The starting design was a 116-residue nanobody directed against the terminase small subunit. It sat across a stretch of short helices and loops, with CDR2 at one end of the site, framework residues at the other, and CDR1 and CDR3 alongside. All structures and binding effects described here were inferred by computation, and none was observed experimentally.

Target sequence: MPCNSEYMNPNAREIESKKVAGLIVYANLKLGETPDPEVVAISQTYYGAPQQCDYLTSILCSICRKMMDGERERVIYDAHDPKARELADWWERHQAHDKAREEQEAHSAQVKAMADAVGGVLSDDQKALLREAVKTGAL

Starting nanobody, numbered sequentially along the chain: EVQLVESGGGLVQAGGSLRLSCAASGSISSIVVAGWYRQAPGKQRVVVASISKTGRIFYSNSVKGRFTISRDNAKNTVYLQMNSLKPEDTAVYYCWLLGKTAGWYWGQGTQVTVSS

Predicted complex (target, then binder):
Amino acid sequence: MPCNSEYMNPNAREIESKKVAGLIVYANLKLGETPDPEVVAISQTYYGAPQQCDYLTSILCSICRKMMDGERERVIYDAHDPKARELADWWERHQAHDKAREEQEAHSAQVKAMADAVGGVLSDDQKALLREAVKTGAL
Amino acid sequence: EVQLVESGGGLVQAGGSLRLSCAASGSISSIVVAGWYRQAPGKQRVVVASISKTGRIFYSNSVKGRFTISRDNAKNTVYLQMNSLKPEDTAVYYCWLLGKTAGWYWGQGTQVTVSS
């Protein structure tokens, strides 16, 4: 599930925000923490602010990472609690999205490092020929 | 086992005030967050206000500056002071509580009617 909800219709963004807010409240309580009253309100009512979806997603991601780092992953992976299963599904999709993004960024960084190294030894004419070869698919 | 009772609703002229109360009865260990929502006929339910046990408060923009939420932990009661009431505040007001063990509790609602 992409974290960016800007292209979703407002009703879909509202539904997603409510879902994520509910998972935040659940995780807060399992960690013995007091949920933010605005997040609790979003989880239970129509709030009318679909741009909150990305912000709420970042909060839930942070909580889940803290649980994994602190060896509290049983909160996420409690097969006997339907809410834990919902959180696990969300967390699995979020990690898959983050891994794909990290792999793309690492690949792009490798390409840039190679291009910089090659560009440091190529003349302007050689760089122009290489750019044309890439653009036309010869490389 | 836990029952929420709202009171304090009624009919009031625009510009007037009402105070809603929400009392919890039964066995509840502690109220972590409490709040109010309202629903007008044919409309979605919308947030009004909420308050945490640490004293953090949230108000919807439509009521900020006019309404005040508070809680009395000794009485397990949540209050909503509604001042400068407008006809658009007409709705059924529901309290809700979130308990420490992830227990949600909902009231039956109290009608607030603001005449112009």

The binder's Val33, Ser50, Ser52, Arg56 and Phe58 surrounded target Pro37. Ser50 also hydrogen-bonded to that proline's backbone, and Arg56 formed a salt bridge with target Asp36. In CDR3, Trp96, Leu98 and Trp104 covered target Val40, while framework residues 44 to 47 lay against the target segment ending in Tyr46 and Tyr47.

The first variant combined Arg56Lys and Phe58Tyr in CDR2 with Gly99Asp in CDR3, and was about level with the start by the score. Lysine, still positively charged, kept the salt bridge to target Asp36. Tyrosine stayed on target Pro37 and Glu38 but exchanged Tyr47 for Ala41, and Asp99 made no consistent contact. The framework gained some contacts and lost others. The start remained the best design so far.

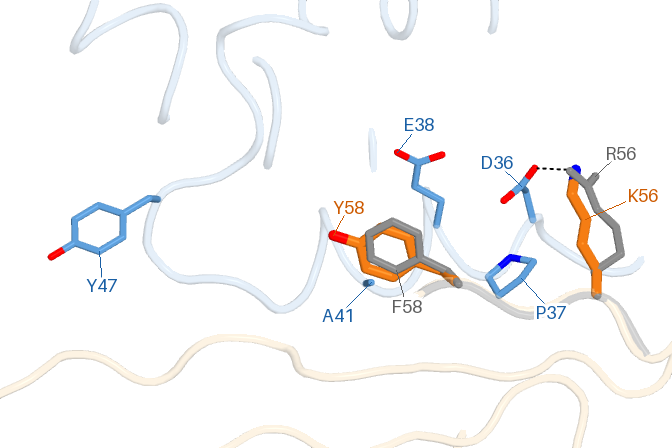
Phe58Tyr and Arg56Lys near target Asp36, Pro37, Glu38, Ala41 and Tyr47, with old side chains gray, new ones orange and target residues blue. These views use one predicted model apiece and draw its polar contacts as dashes; the text follows the consensus of the predictions, so the two can differ.

Ser50Phe, Ser52Gly and Lys53Arg in CDR2, together with Lys100Pro in CDR3, were expected to hurt binding badly. No reliable complex was predicted, so there were no new contacts to examine. Both serines had rested against target Pro37. Phenylalanine at 50 adds bulk and lacks a hydroxyl for the hydrogen bond, a plausible cause, though the other mutations may have contributed.

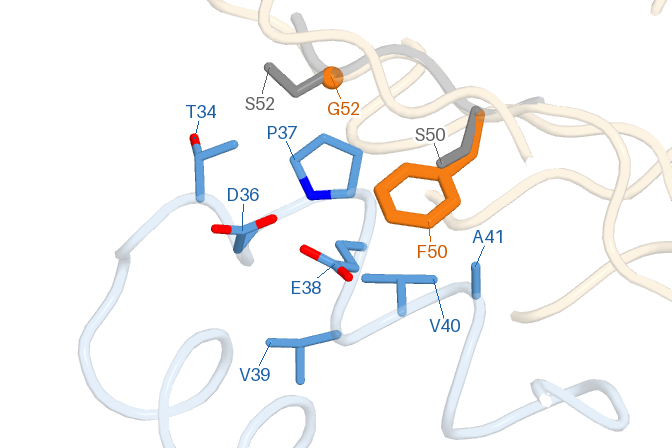
Ser50Phe and Ser52Gly overlaid on the earlier pose, near target Asp36, Pro37 and Val40.

A variant carrying Ser52Glu, Arg56Leu and Leu98Phe was far inferior by the score, and its placement was uncertain. Leucine cannot form the salt bridge to target Asp36, and Glu52 would bring a like charge near that aspartate. Phe98 may also have been too large for the space leucine occupied against target Leu29 and Val40.

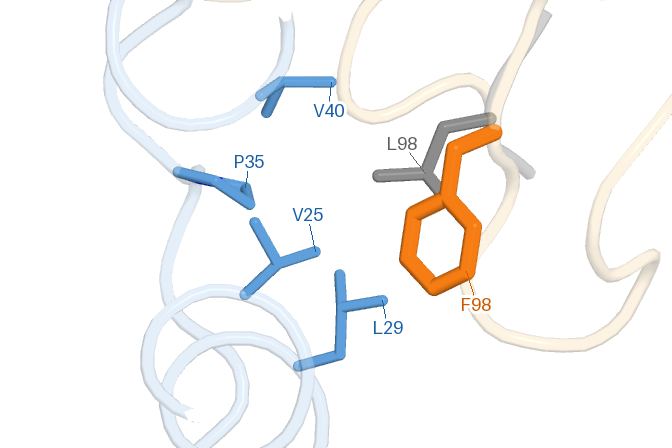
Leu98Phe overlaid on the earlier pose, among target Val25, Leu29, Pro35 and Val40.

Ser52Gln, Arg56Lys and Phe58Asp, all in CDR2, were also expected to hurt greatly, leaving no credible pose. Lys56 had been tolerated before, so suspicion fell on the other two. Glutamine might crowd target Pro37, while aspartate replaced a ring resting on that proline with a negative charge close to target Glu38.

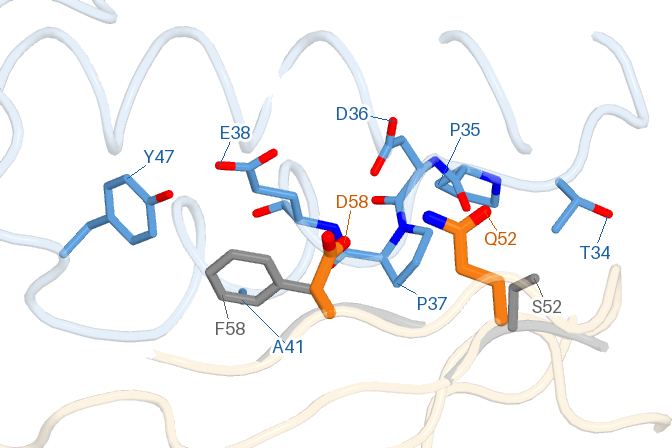
Phe58Asp and Ser52Gln superposed on the earlier pose, beside target Asp36, Pro37, Glu38 and Tyr47.

Combining Arg56Lys and Ile57Thr in CDR2 with Ala102Val and Gly103Arg in CDR3 gave a design superior by the score. Lys56 preserved the salt bridge, Thr57 only grazed target Pro37, and Arg103 made no lasting contact. Val102 settled against target Leu29, which alanine had scarcely reached, and the binder's Val32 joined it, although Thr54 left target Thr34. Fuller hydrophobic cover of Leu29 was a reasonable explanation, but no mutation was isolated. All four were carried forward in the best design so far.

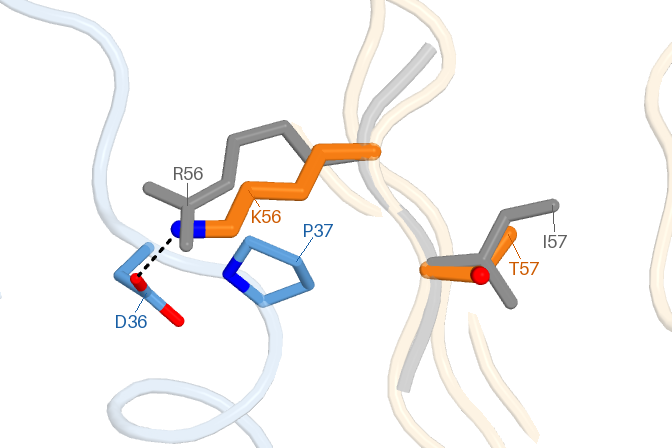
Arg56Lys and Ile57Thr beside target Asp36 and Pro37.

On that background, Ile28Leu and Val32Ala in CDR1, with Phe58Tyr and Gly99Asp, were expected to help. Tyr58 met target Pro37, Glu38 and Ala41 just as phenylalanine had in the parent. The smaller Ala32 largely withdrew from target Leu29 and Thr34, while neighbouring Val33 gained contact with target Pro35. Leu28 and Asp99 contributed little directly, and the contacts did not clearly explain the gain. This variant became the best design so far and the parent of those that followed.

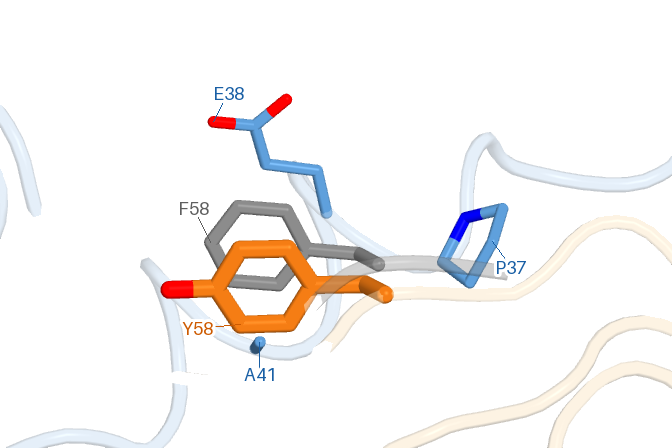
Phe58Tyr against target Pro37, Glu38 and Ala41.

Ile51Gly, Tyr58Asp and Lys100Leu made a variant that was much inferior by the score, with no dependable binding mode. Aspartate at 58 again removed the ring and faced an acidic part of the target. Ile51 had hardly touched the target, but this position usually points into the nanobody core, so glycine may have loosened CDR2.

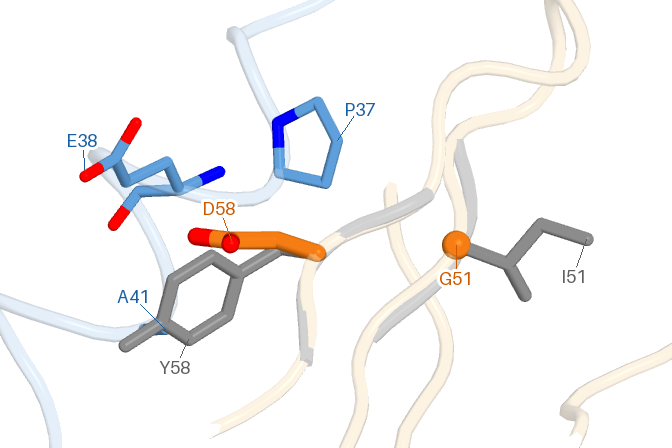
Tyr58Asp and Ile51Gly placed on the earlier pose, near target Pro37, Glu38 and Ala41.

A large loss in binding was expected from Tyr58Leu combined with Leu98Tyr, Lys100Arg and Val102Ile in CDR3. The complex could not be modelled with confidence. Leu58 kept hydrophobic character but lacked the flat face that stacks well on a proline. Tyr98 and Ile102 both added volume next to target Leu29, where the parent's Leu98 and Val102 already made contact, and may have overfilled that patch.

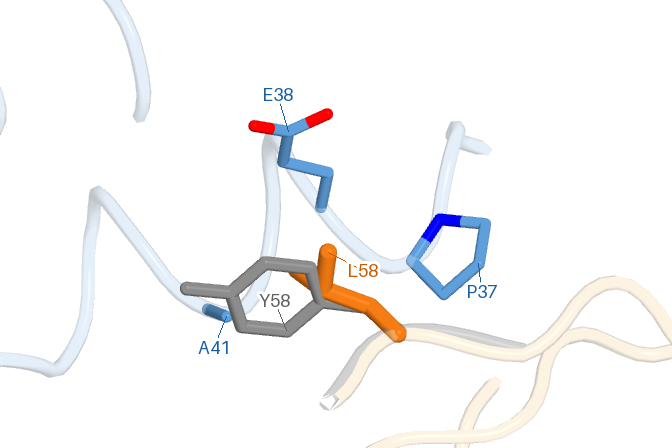
Tyr58Leu overlaid on the earlier pose, beside target Pro37, Glu38 and Ala41.

With Ile31Val in CDR1, the reversion Lys56Arg, and Asp99Pro and Lys100Glu in CDR3, the design was far inferior by the score. The contacts did not account for this. Arg56 still paired with target Asp36, Val31 stayed clear of the target, and positions 99 and 100 brushed target Leu29 as before. Proline may have distorted CDR3, or the charge reversal at 100 may have been unfavorable.

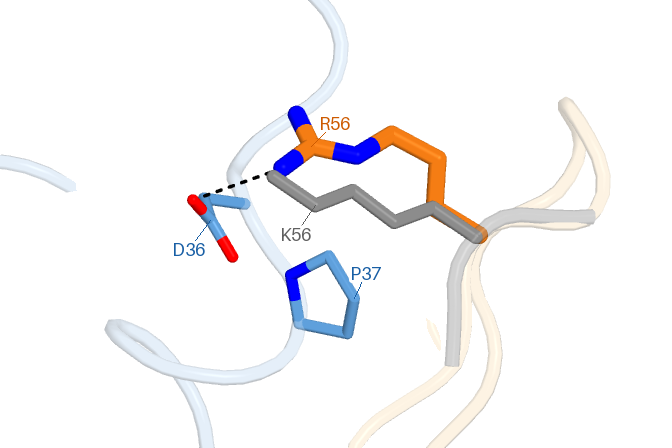
Lys56Arg next to target Asp36 and Pro37.

Val33Ala, Ser50Met, Ser52Gly and Tyr58Ala were together expected to hurt severely, and no trustworthy pose emerged. Three of the mutations cut back side chains that had enclosed target Pro37, while methionine removed the hydroxyl at 50. The proline probably lost most of its close-fitting surroundings.

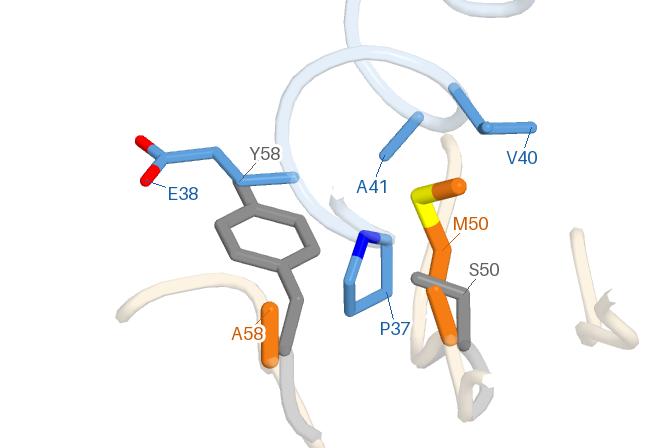
Ser50Met and Tyr58Ala superposed on the earlier pose, near target Pro37, Glu38, Val40 and Ala41.

The score placed Val33Tyr, Ser52Arg and Leu98Val far below the best design so far, without a settled position on the target. Tyrosine and arginine put long side chains where compact ones had met target Pro37, and any attraction between Arg52 and the nearby acids was evidently insufficient. The shorter Val98 may also have fallen short of target Leu29 and Val40.

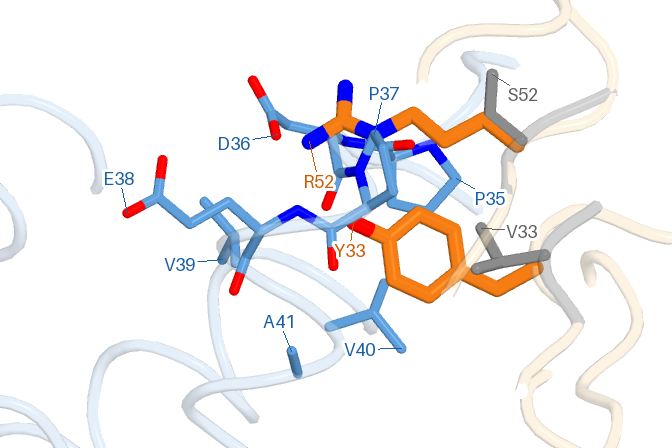
Val33Tyr and Ser52Arg placed on the earlier pose, along target Pro35 to Ala41.

Val33Phe, Ser50Lys, Ser52Asn and Tyr58Ile likewise yielded a markedly inferior design by the score, with an unresolved pose. Positions 33, 50 and 52 all grew, while 58 lost its ring. Crowding around target Pro37 was a likely factor, and lysine at 50 risked burying a charge where serine had made a short hydrogen bond.

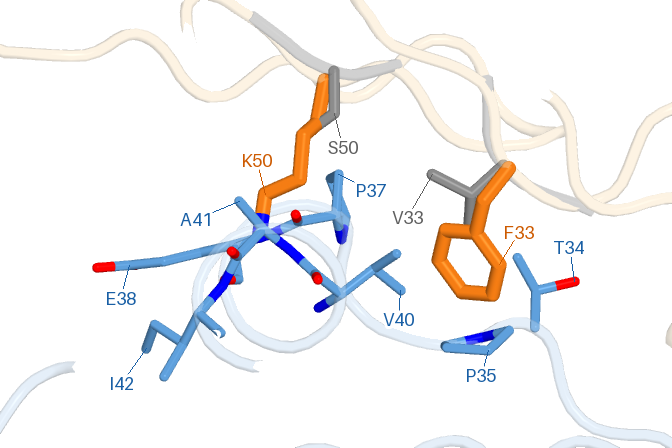
Val33Phe and Ser50Lys overlaid on the earlier pose, near target Pro35, Pro37, Val40 and Ala41.

The set Val33Ile, Ser50Lys, Tyr58His and Asp99Pro was expected to hurt heavily and gave no convincing complex. Isoleucine and histidine were comparatively mild replacements for residues touching target Pro37. However, Lys50 and Pro99 had each appeared in another poorly scoring variant, so the milder pair could not be judged separately.

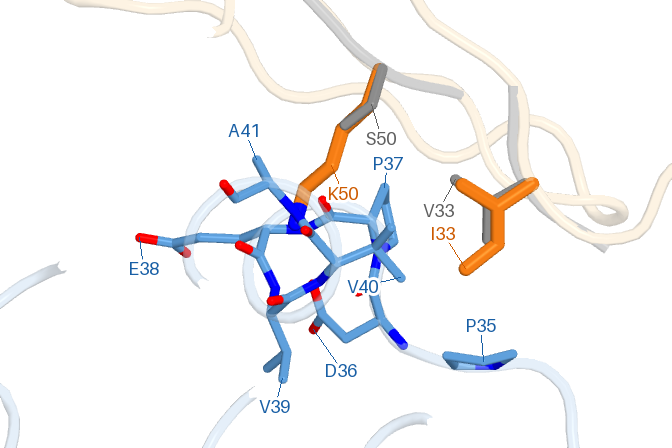
Ser50Lys and Val33Ile superposed on the earlier pose, along target Pro35 to Ala41.

By the score, Val33Thr, Ser50Pro, Ile51Val and Leu98Arg were far inferior, and the docking was again uncertain. Threonine and arginine brought polarity and charge to the hydrophobic surface around target Val40, probably at a cost in lost water contacts. Proline at 50 could not donate a hydrogen bond to target Pro37 and may have disturbed the strand leading into CDR2.

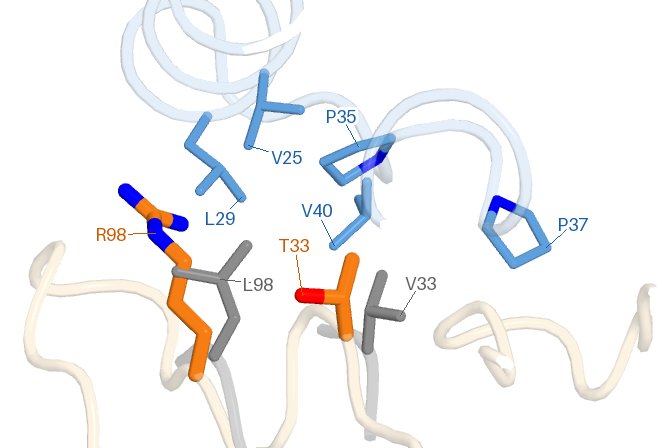
Leu98Arg and Val33Thr placed on the earlier pose, near target Leu29, Pro35, Pro37 and Val40.

Ser30Asn and Ile31Val in CDR1, with Lys100Val in CDR3, were expected to help. Neither CDR1 residue engaged the target, and Val100, like the lysine, only skimmed target Leu29. The differences appeared in the framework. The binder's Arg45 gained a hydrogen bond to target Gln44 and a backbone-to-backbone bond with target Tyr46, while its Val47 traded packing on target Thr45 for a backbone hydrogen bond. This suggested an indirect adjustment of the fit. All three mutations were kept.

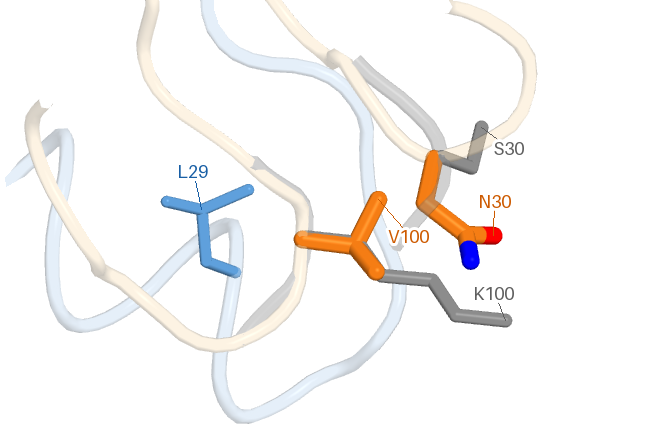
Lys100Val and Ser30Asn, with target Leu29.

That variant was the best overall, far superior to the start by the score and with a confidently predicted interface. It carried Ile28Leu, Ser30Asn, Ile31Val, Val32Ala, Arg56Lys, Ile57Thr, Phe58Tyr, Gly99Asp, Lys100Val, Ala102Val and Gly103Arg.

Final sequence: EVQLVESGGGLVQAGGSLRLSCAASGSLSNVAVAGWYRQAPGKQRVVVASISKTGKTYYSNSVKGRFTISRDNAKNTVYLQMNSLKPEDTAVYYCWLLDVTVRWYWGQGTQVTVSS

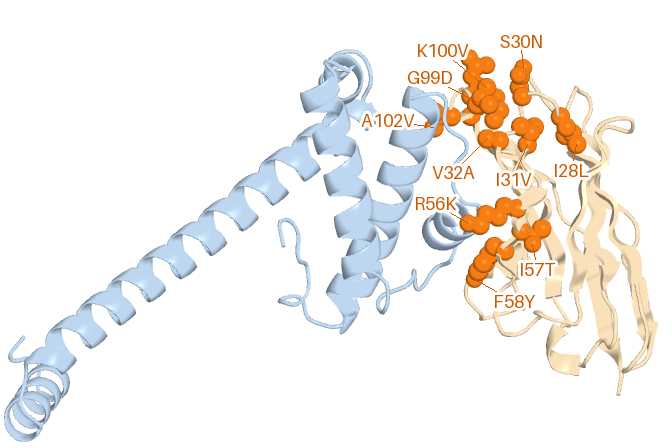
The final complex, with the target pale blue, the binder pale orange and side chains that differ from the start shown as orange spheres.

For this target, the predictions favored a close fit around Pro37, supplied by a compact hydrophobic Val33, small serines at 50 and 52, and phenylalanine or tyrosine at 58. They favored a positive residue at 56 opposite target Asp36, with lysine present in every improved design. Target Tyr26, Leu29 and Val40 were best served by the hydrophobic group of Trp96, Leu98, Val102 and Trp104, while the binder's Gln44, Arg45 and Val47 held the far end through packing and hydrogen bonds.

The predictions disfavored bulk or charge at 33, 50 and 52, loss of the six-membered ring at 58, replacement of Leu98, and proline at 99 or 100, although each was tested only alongside other mutations. The modelled gains came from variants that preserved the chemistry around target Pro37 and Val40 while adjusting the edges of the interface.